The target was a protein listed as staphylococcal, from Bacteroidaceae, and the sequence used may be just one domain of it. The site was a largely helical surface with hydrophobic side chains set among charged ones.

Target sequence: MTLYDTKMMSLLNKLKEYDNQIIMLEKELKALIDQYSDGVTLKQQITLYQLMRSDLNYKNNKKIIESKLTLLRAERDKYYTDEMVNIQRMMDYI

Starting design, an 88-residue minibinder: SMREYFNGYLTGSPEGIKEFQKYLFYRVVLSLDKILEAKDPKIKKYHQQLFANYQKMFAAIDDQKKVEKIVEETEKIQKDLEAYLASQ

Folding the sequences together gives this model.
């Protein structure tokens, strides 16, 4: 296994770790919304949603989860970009 | 992702249909929030299209062929929105 292969495997594993964390937060956001999905018709679900939009607890929890997602997605993108530059620099020495 | 929920829906199992319906409600809620928050008229219009399509899928839940067509339209709208956002 080459040094390049080792670096690429490490990159892919780290991206998988970021993706798993993002998926967990997306599931938390869906769970927050799912508590209003017990209606049997779309009209009932829209009525429940309108109630939850006025709920301060919902609004605060949504903002917290969305802020974490924004940060984590930015960290993932920065990690990928920086590591691809590092790998390219390594390949240029050879 | 929408494709994973749609594939579960295609099985025809009660669980697959229920999970797809929950996903559609989740997307309706997110789309409505984005419509209300949007300041850019084009971003608002994209989210209005998504909002309408998720509701159409929910209403057409018993017609798999109709739902599949709307899923394809919705994926195109999402791709176009992503391209527009990247151009900003």
């Amino acid at each position: 296994m080459t040094l390049y292969d080792t670096k690429m495997m490490s990159l892919l594993n780290k991206l998988k770790e970021y993706d798993n964390q993002i998926i967990m937060l997306e599931k938390e956001l869906k769970a927050l919304i799912d508590q209003y999905s017990d209606g049997v018709t779309l009209k009932q679900q829209i009525t429940l949603y309108q109630l939850m939009r006025s709920d301060l607890n919902y609004k605060n929890n949504k903002k917290i989860i969305e802020s974490k997602l924004t940060l984590l997605r930015a960290e993932r993108d920065k990690y990928y970009t920086d590591e691809m530059v590092n790998i390219q620099r390594m390949m240029d020495y050879i | 992702s929408m494709r994973e929920y749609f594939n579960g829906y295609l099985t025809g199992s009660p669980e697959g249909i229920k999970e797809f319906q929950k996903y559609l409600f989740y997307r309706v809620v997110l789309s409505l929030d984005k419509i209300l928050e949007a300041k850019d008229p084009k971003i608002k219009k994209y989210h209005q299209q998504l909002f309408a399509n998720y509701q159409k899928m929910f209403a057409a839940i018993d017609d798999q062929k109709k739902v599949e067509k709307i899923v394809e339209e919705t994926e195109k709208i999402q791709k176009d929105l992503e391209a527009y956002l990247a151009s900003q």

The binder's helix 2 lay along the target's I33 and Y49, reaching R53 and K62, while its helix 3 met the target's L42. All structures and binding effects here were computed, not measured. Each step mutated the incumbent, the best design up to that point.

Step 1 changed F to W at position 25 and Y to F at position 26, in helix 2. F25 had rested against the target's I33, Y36, S37, Q45 and Y49, and Y26 against its L29, K30 and I33. Set against the incumbent, the variant was a weaker predicted binder. It had no reliable docked structure, and neither mutation could be singled out.

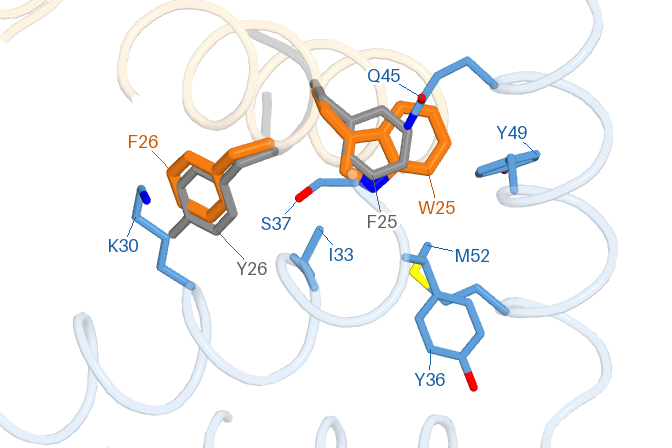
F to W at 25 and Y to F at 26 near target I33 and Y49, with old side chains gray, new ones orange and target residues blue. The close-ups each come from a single predicted structure, whose polar contacts are dashed; the discussion ignores those that don't recur across predictions.

Step 2 changed F to L at position 58, where the ring had reached from helix 3 to the target's L42. With leucine swapped in, predicted binding ended up weaker. The complex could not be modelled with confidence; perhaps the shorter, branched side chain filled the space poorly.

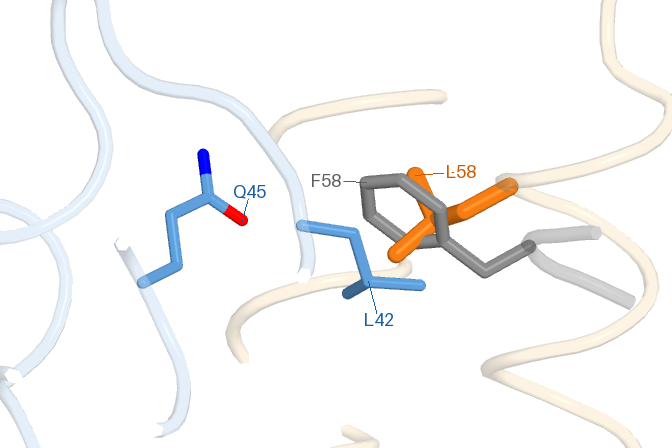
F to L at 58, with target L42 and Q45.

Step 3 changed D to W at position 33. The aspartate had hydrogen-bonded to the target's Y49 and formed salt bridges with its R53 and K62. The mutation reduced predicted binding and left the placement uncertain. A bulky neutral ring probably suited this basic patch less than a carboxylate did.

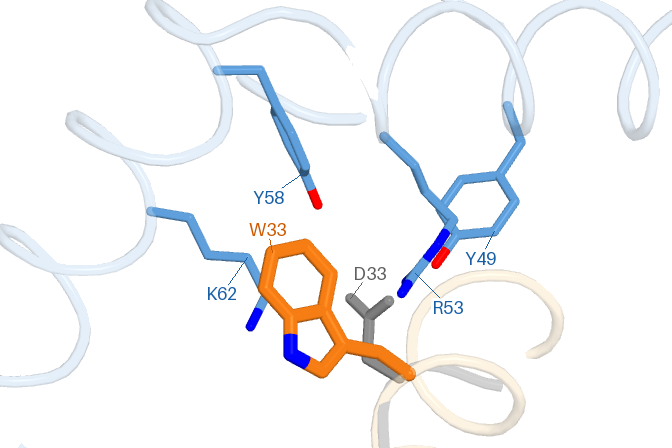
D to W at 33, laid onto the earlier design's pose, with target Y49, R53 and K62.

Step 4 changed L to E at position 32, which had leaned on the target's Y49. The variant was predicted to be a far stronger binder and became the incumbent. E32 kept that packing, hydrogen-bonded to Y49 and paired with the target's R53, likely explaining the gain. The binder's K18 also bonded to the target backbone at S37 and G39, and its K22 met S37, although its D33 lost the bond to Y49 and its Q55 left L42.

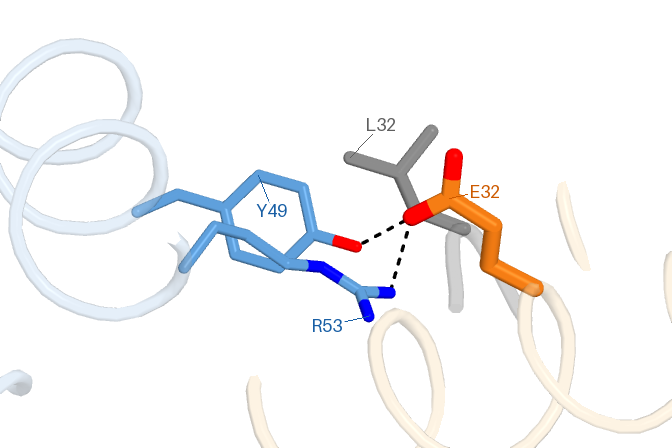
L to E at 32, with target Y49 and R53.

Step 5 changed K to R at position 22, a helix 2 residue touching the target's S37. With arginine, the binder ended up weaker in the prediction. R22 added packing on the target's D34 and a salt bridge to its D38, but the binder's K18 lost its bond to G39. The new charge pair, probably exposed to water, may have been worth little.

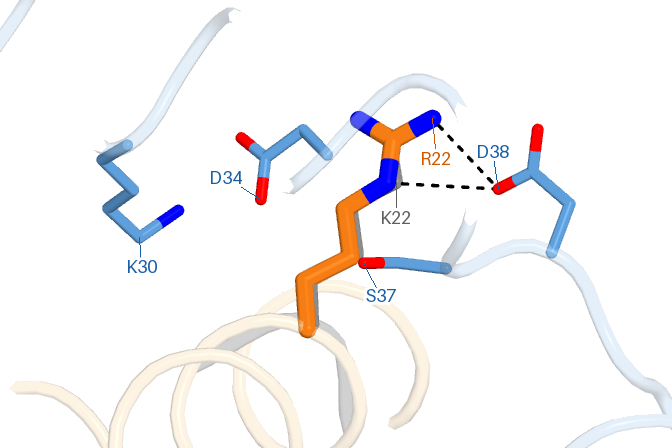
K to R at 22, with target D34, S37 and D38.

Step 6 changed V to F at position 29, which had nestled among the target's I33, Y49 and M52. This sharply reduced predicted binding. No dependable pose emerged, suggesting that a ring was too large for this central spot.

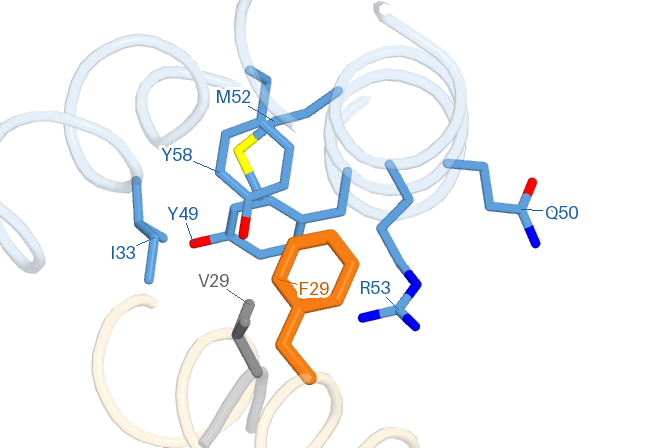
V to F at 29, with target I33, Y49 and M52.

Step 7 changed E to S at position 19, which had only grazed the target's K30. The variant was a weaker predicted binder than the incumbent. S19 made no lasting contact, while the binder's K22 gained a salt bridge to the target's D38. The contacts hardly explained the drop, though serine favors helices less than glutamate does.

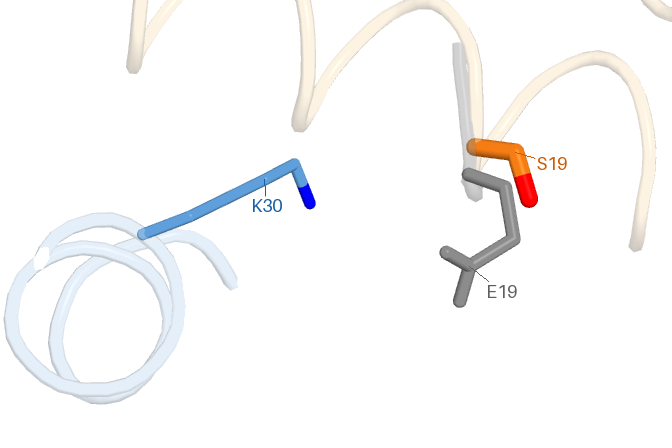
E to S at 19, with target K30.

Step 8 changed F to M at position 58, whose ring now lay on the target's L42 and Q45. With methionine, predicted binding ended up much like the incumbent's, and the incumbent stayed. M58 touched only Q45, and the binder's V28 picked up the target's Y49 as other contacts slipped. A long, flexible hydrophobic chain could apparently stand in for the ring.

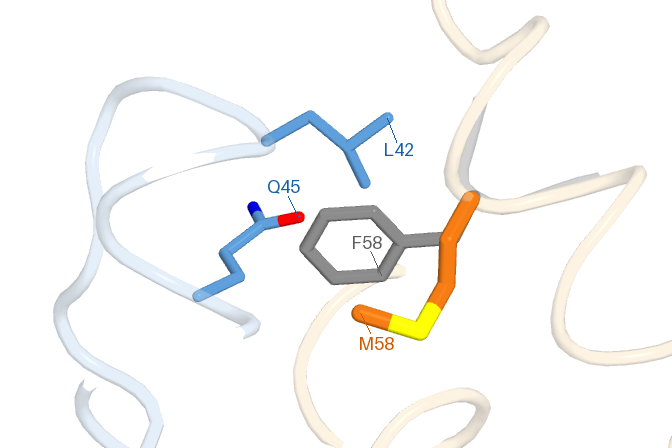
F to M at 58, with target L42 and Q45.

Step 9 changed Y to F at position 26 alone, where tyrosine had covered the target's L29, K30 and I33. The mutation greatly reduced predicted binding. F26 kept K30 and I33 but lost L29, and the binder's K18 let go of G39. The hydroxyl may have helped seat the ring, though it had shown no hydrogen bond to the target. This mutation could have been enough to account for step 1.

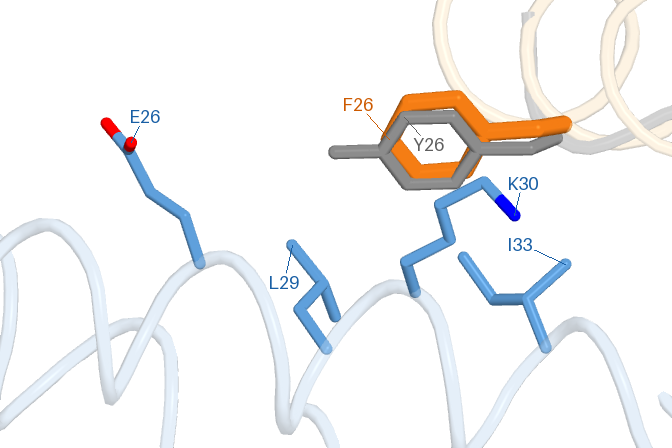
Y to F at 26, with target L29, K30 and I33.

Step 10 changed F to E at position 58, again replacing the ring on the target's L42 and Q45. Against the incumbent, this was a far weaker predicted binder. E58 still reached L42, but a charge beside a hydrophobic residue was probably costly. The binder's K18 and K22 lost their hold around the target's S37, and its E37 came close to the like-charged target E66.

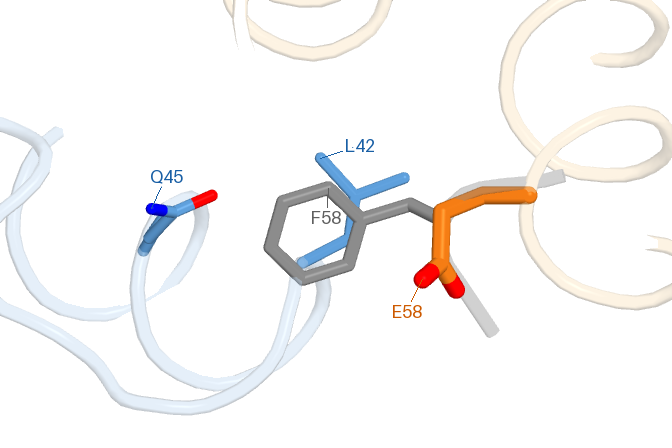
F to E at 58, with target L42 and Q45.

Step 11 changed E to M at position 32, where glutamate had engaged the target's Y49 and R53. With methionine, the modelled binding ended up weaker. M32 kept only the packing on Y49, and the surrounding contacts largely returned to their starting pattern. In this background, the polar bonds seemed to be what had made glutamate useful.

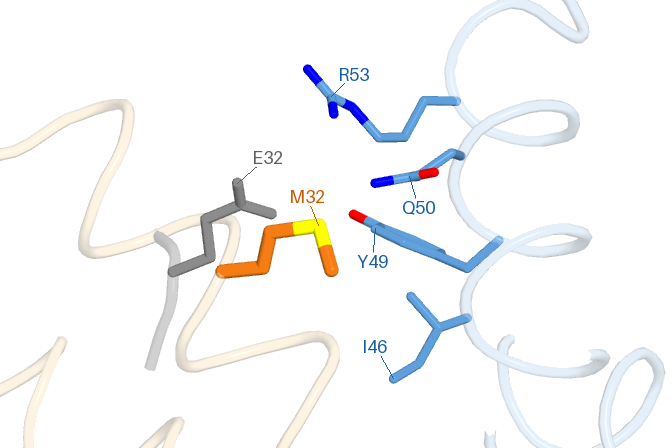
E to M at 32, with target Y49 and R53.

Step 12 changed F to W at position 25 and E to L at position 32. F25 had touched the target's I33, Y36, S37, Q45, Y49 and M52, and E32 had bonded to its Y49 and R53. Together the mutations boosted predicted binding, and both were carried forward. W25 hydrogen-bonded to the backbone of the target's I33 and extended to V40 and L48, while L32 lay on I46 and Y49. The binder's Y23 and V28 gained the target's K30 and Q45, respectively, as its K18 and K22 left S37.

Because leucine was the original residue at 32, this design differed from the start only by W25, which thus accounted for its lead over the start. The indole probably filled the hollow better while offering a hydrogen-bond donor that phenylalanine lacks.

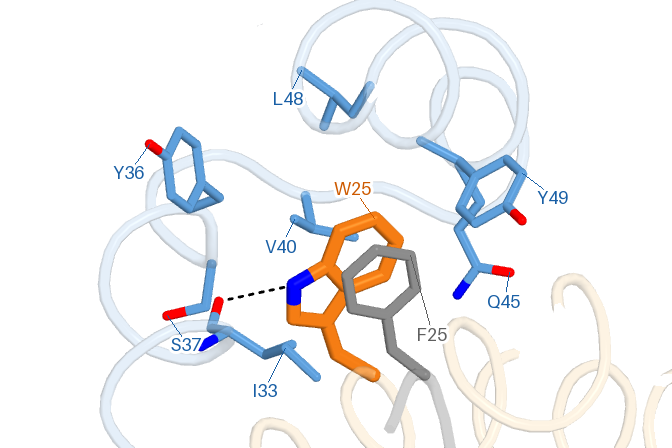
F to W at 25, with target I33, V40, L48 and Y49.

Step 13 changed F to W at position 58, which in this incumbent touched the target's V40 and T41. The variant was a stronger predicted binder and took over as incumbent. W58 lay across the target's V40 and L42, and its broader ring likely covered that hydrophobic pair more fully.

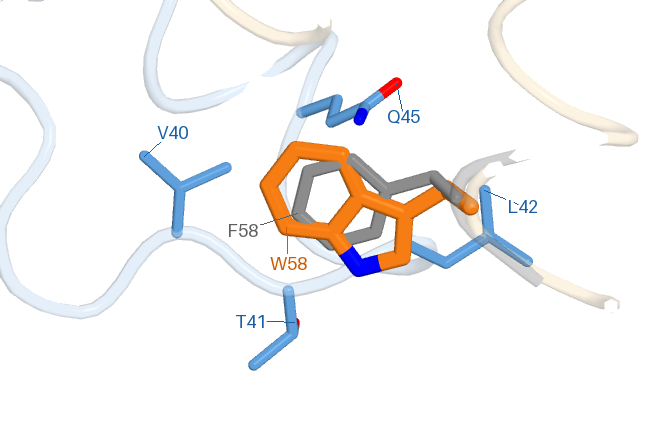
F to W at 58, with target V40, T41 and L42.

Step 14 changed K to E at position 65, in helix 4, which had no persistent contact with the target. With glutamate, the binder was expected to bind about as well as the incumbent, which was kept. E65 also stayed clear of the target, presumably why the charge reversal mattered little.

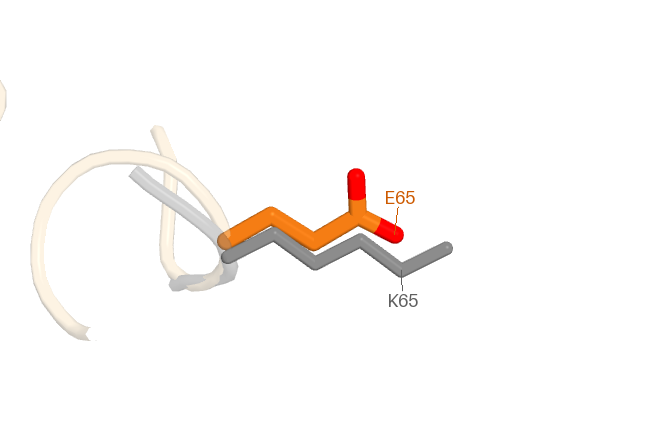
K to E at 65, with no target residue near enough to draw.

Step 15 changed W to N at position 58, replacing the ring on the target's V40 and L42. This cut predicted binding severely. N58 merely brushed L42 and Q45, and the binder's V28 and L32 lost the target's Q45 and I46, respectively. A small polar group probably left the hydrophobic patch uncovered and loosened the neighboring packing.

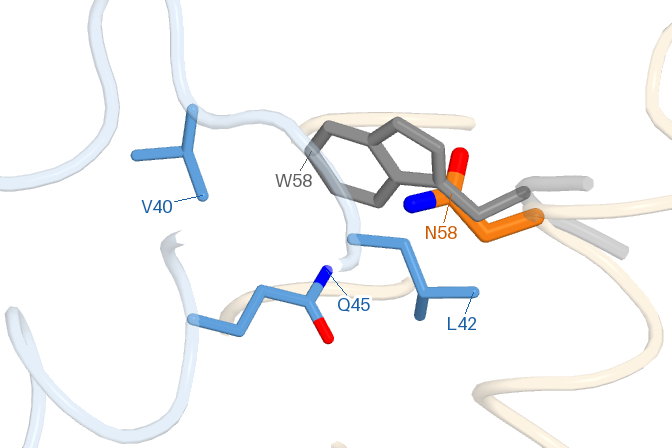
W to N at 58, with target V40, L42 and Q45.

Step 16 changed L to E at position 85, a helix 4 residue off the interface. The variant was a roughly equivalent predicted binder and was not adopted. E85 likewise found no partner on the target, which fitted the lack of effect.

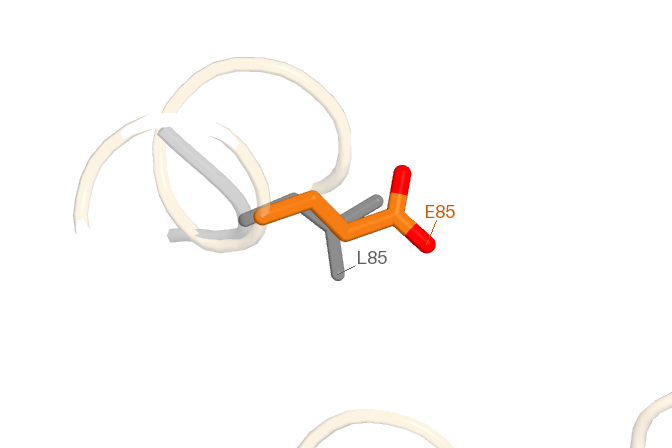
L to E at 85, with no target residue within drawing range.

Step 17 changed Y to E at position 23 and V to I at position 29. Y23 had rested on the target's K30, and V29 on its I33, Y49 and M52. With both swapped in, predicted binding ended up weaker. E23 formed a salt bridge with K30 and I29 kept valine's partners, but the binder's Y5 lost K30 and its W25 lost Y49. Either lost aromatic packing or crowding at 29 could have been responsible.

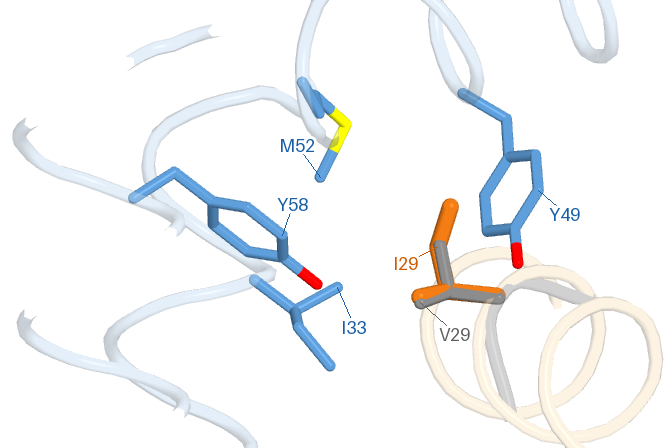
V to I at 29, with target I33, Y49 and M52.

Step 18 changed L to K at position 30 and L to I at position 32. L30 had just skimmed the target's L29, and L32 had lain on its I46 and Y49. The pair reduced predicted binding by a large margin. The new lysine made no stable contact, and I32 kept only Y49. The binder's Y26 lost the target's L29, and its D33 backbone and L36 lost Y49. Helix 2 may have been seated less well, but the effects of the mutations could not be separated.

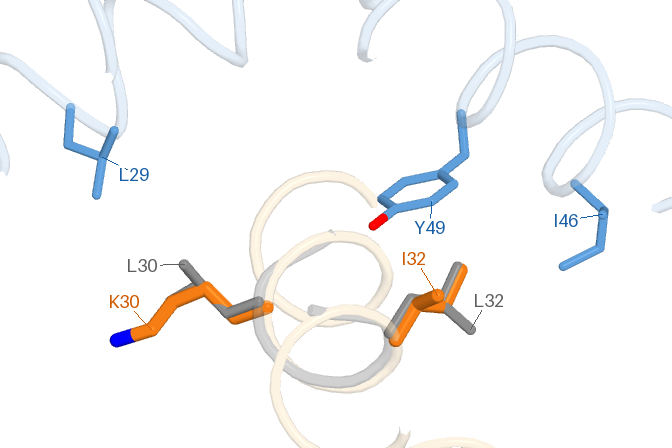
L to I at 32 and L to K at 30, with target L29, I46 and Y49.

The best design overall came from step 13, with F to W at positions 25 and 58. It was predicted to bind far better than the start, with a confidently modelled interface.

Final design: SMREYFNGYLTGSPEGIKEFQKYLWYRVVLSLDKILEAKDPKIKKYHQQLFANYQKMWAAIDDQKKVEKIVEETEKIQKDLEAYLASQ

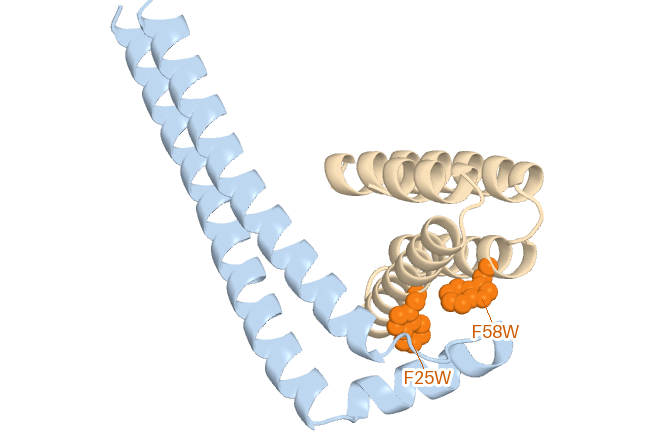
The final complex, with the target pale blue, the binder pale orange and side chains that differ from the start as orange spheres.

For this target, the predictions favored large aromatic anchors: tryptophan at binder position 25, against the target's I33, V40, L48, Y49 and M52, and tryptophan at 58, over its V40 and L42. They also favored tyrosine at 26, beside the target's L29 and K30, a small hydrophobic valine at 29, and aspartate at 33, facing its Y49 and K62. Position 32 did well as glutamate alongside F25, or as leucine alongside W25; glutamate with W25 was not tested.

The predictions argued against bulky rings at 29 or 33, removing the hydroxyl at 26, and leucine or polar side chains at 58. New salt bridges at the rim, from 22 or 23, came with no net gain, and the charge changes at 65 and 85, away from the target, made little difference.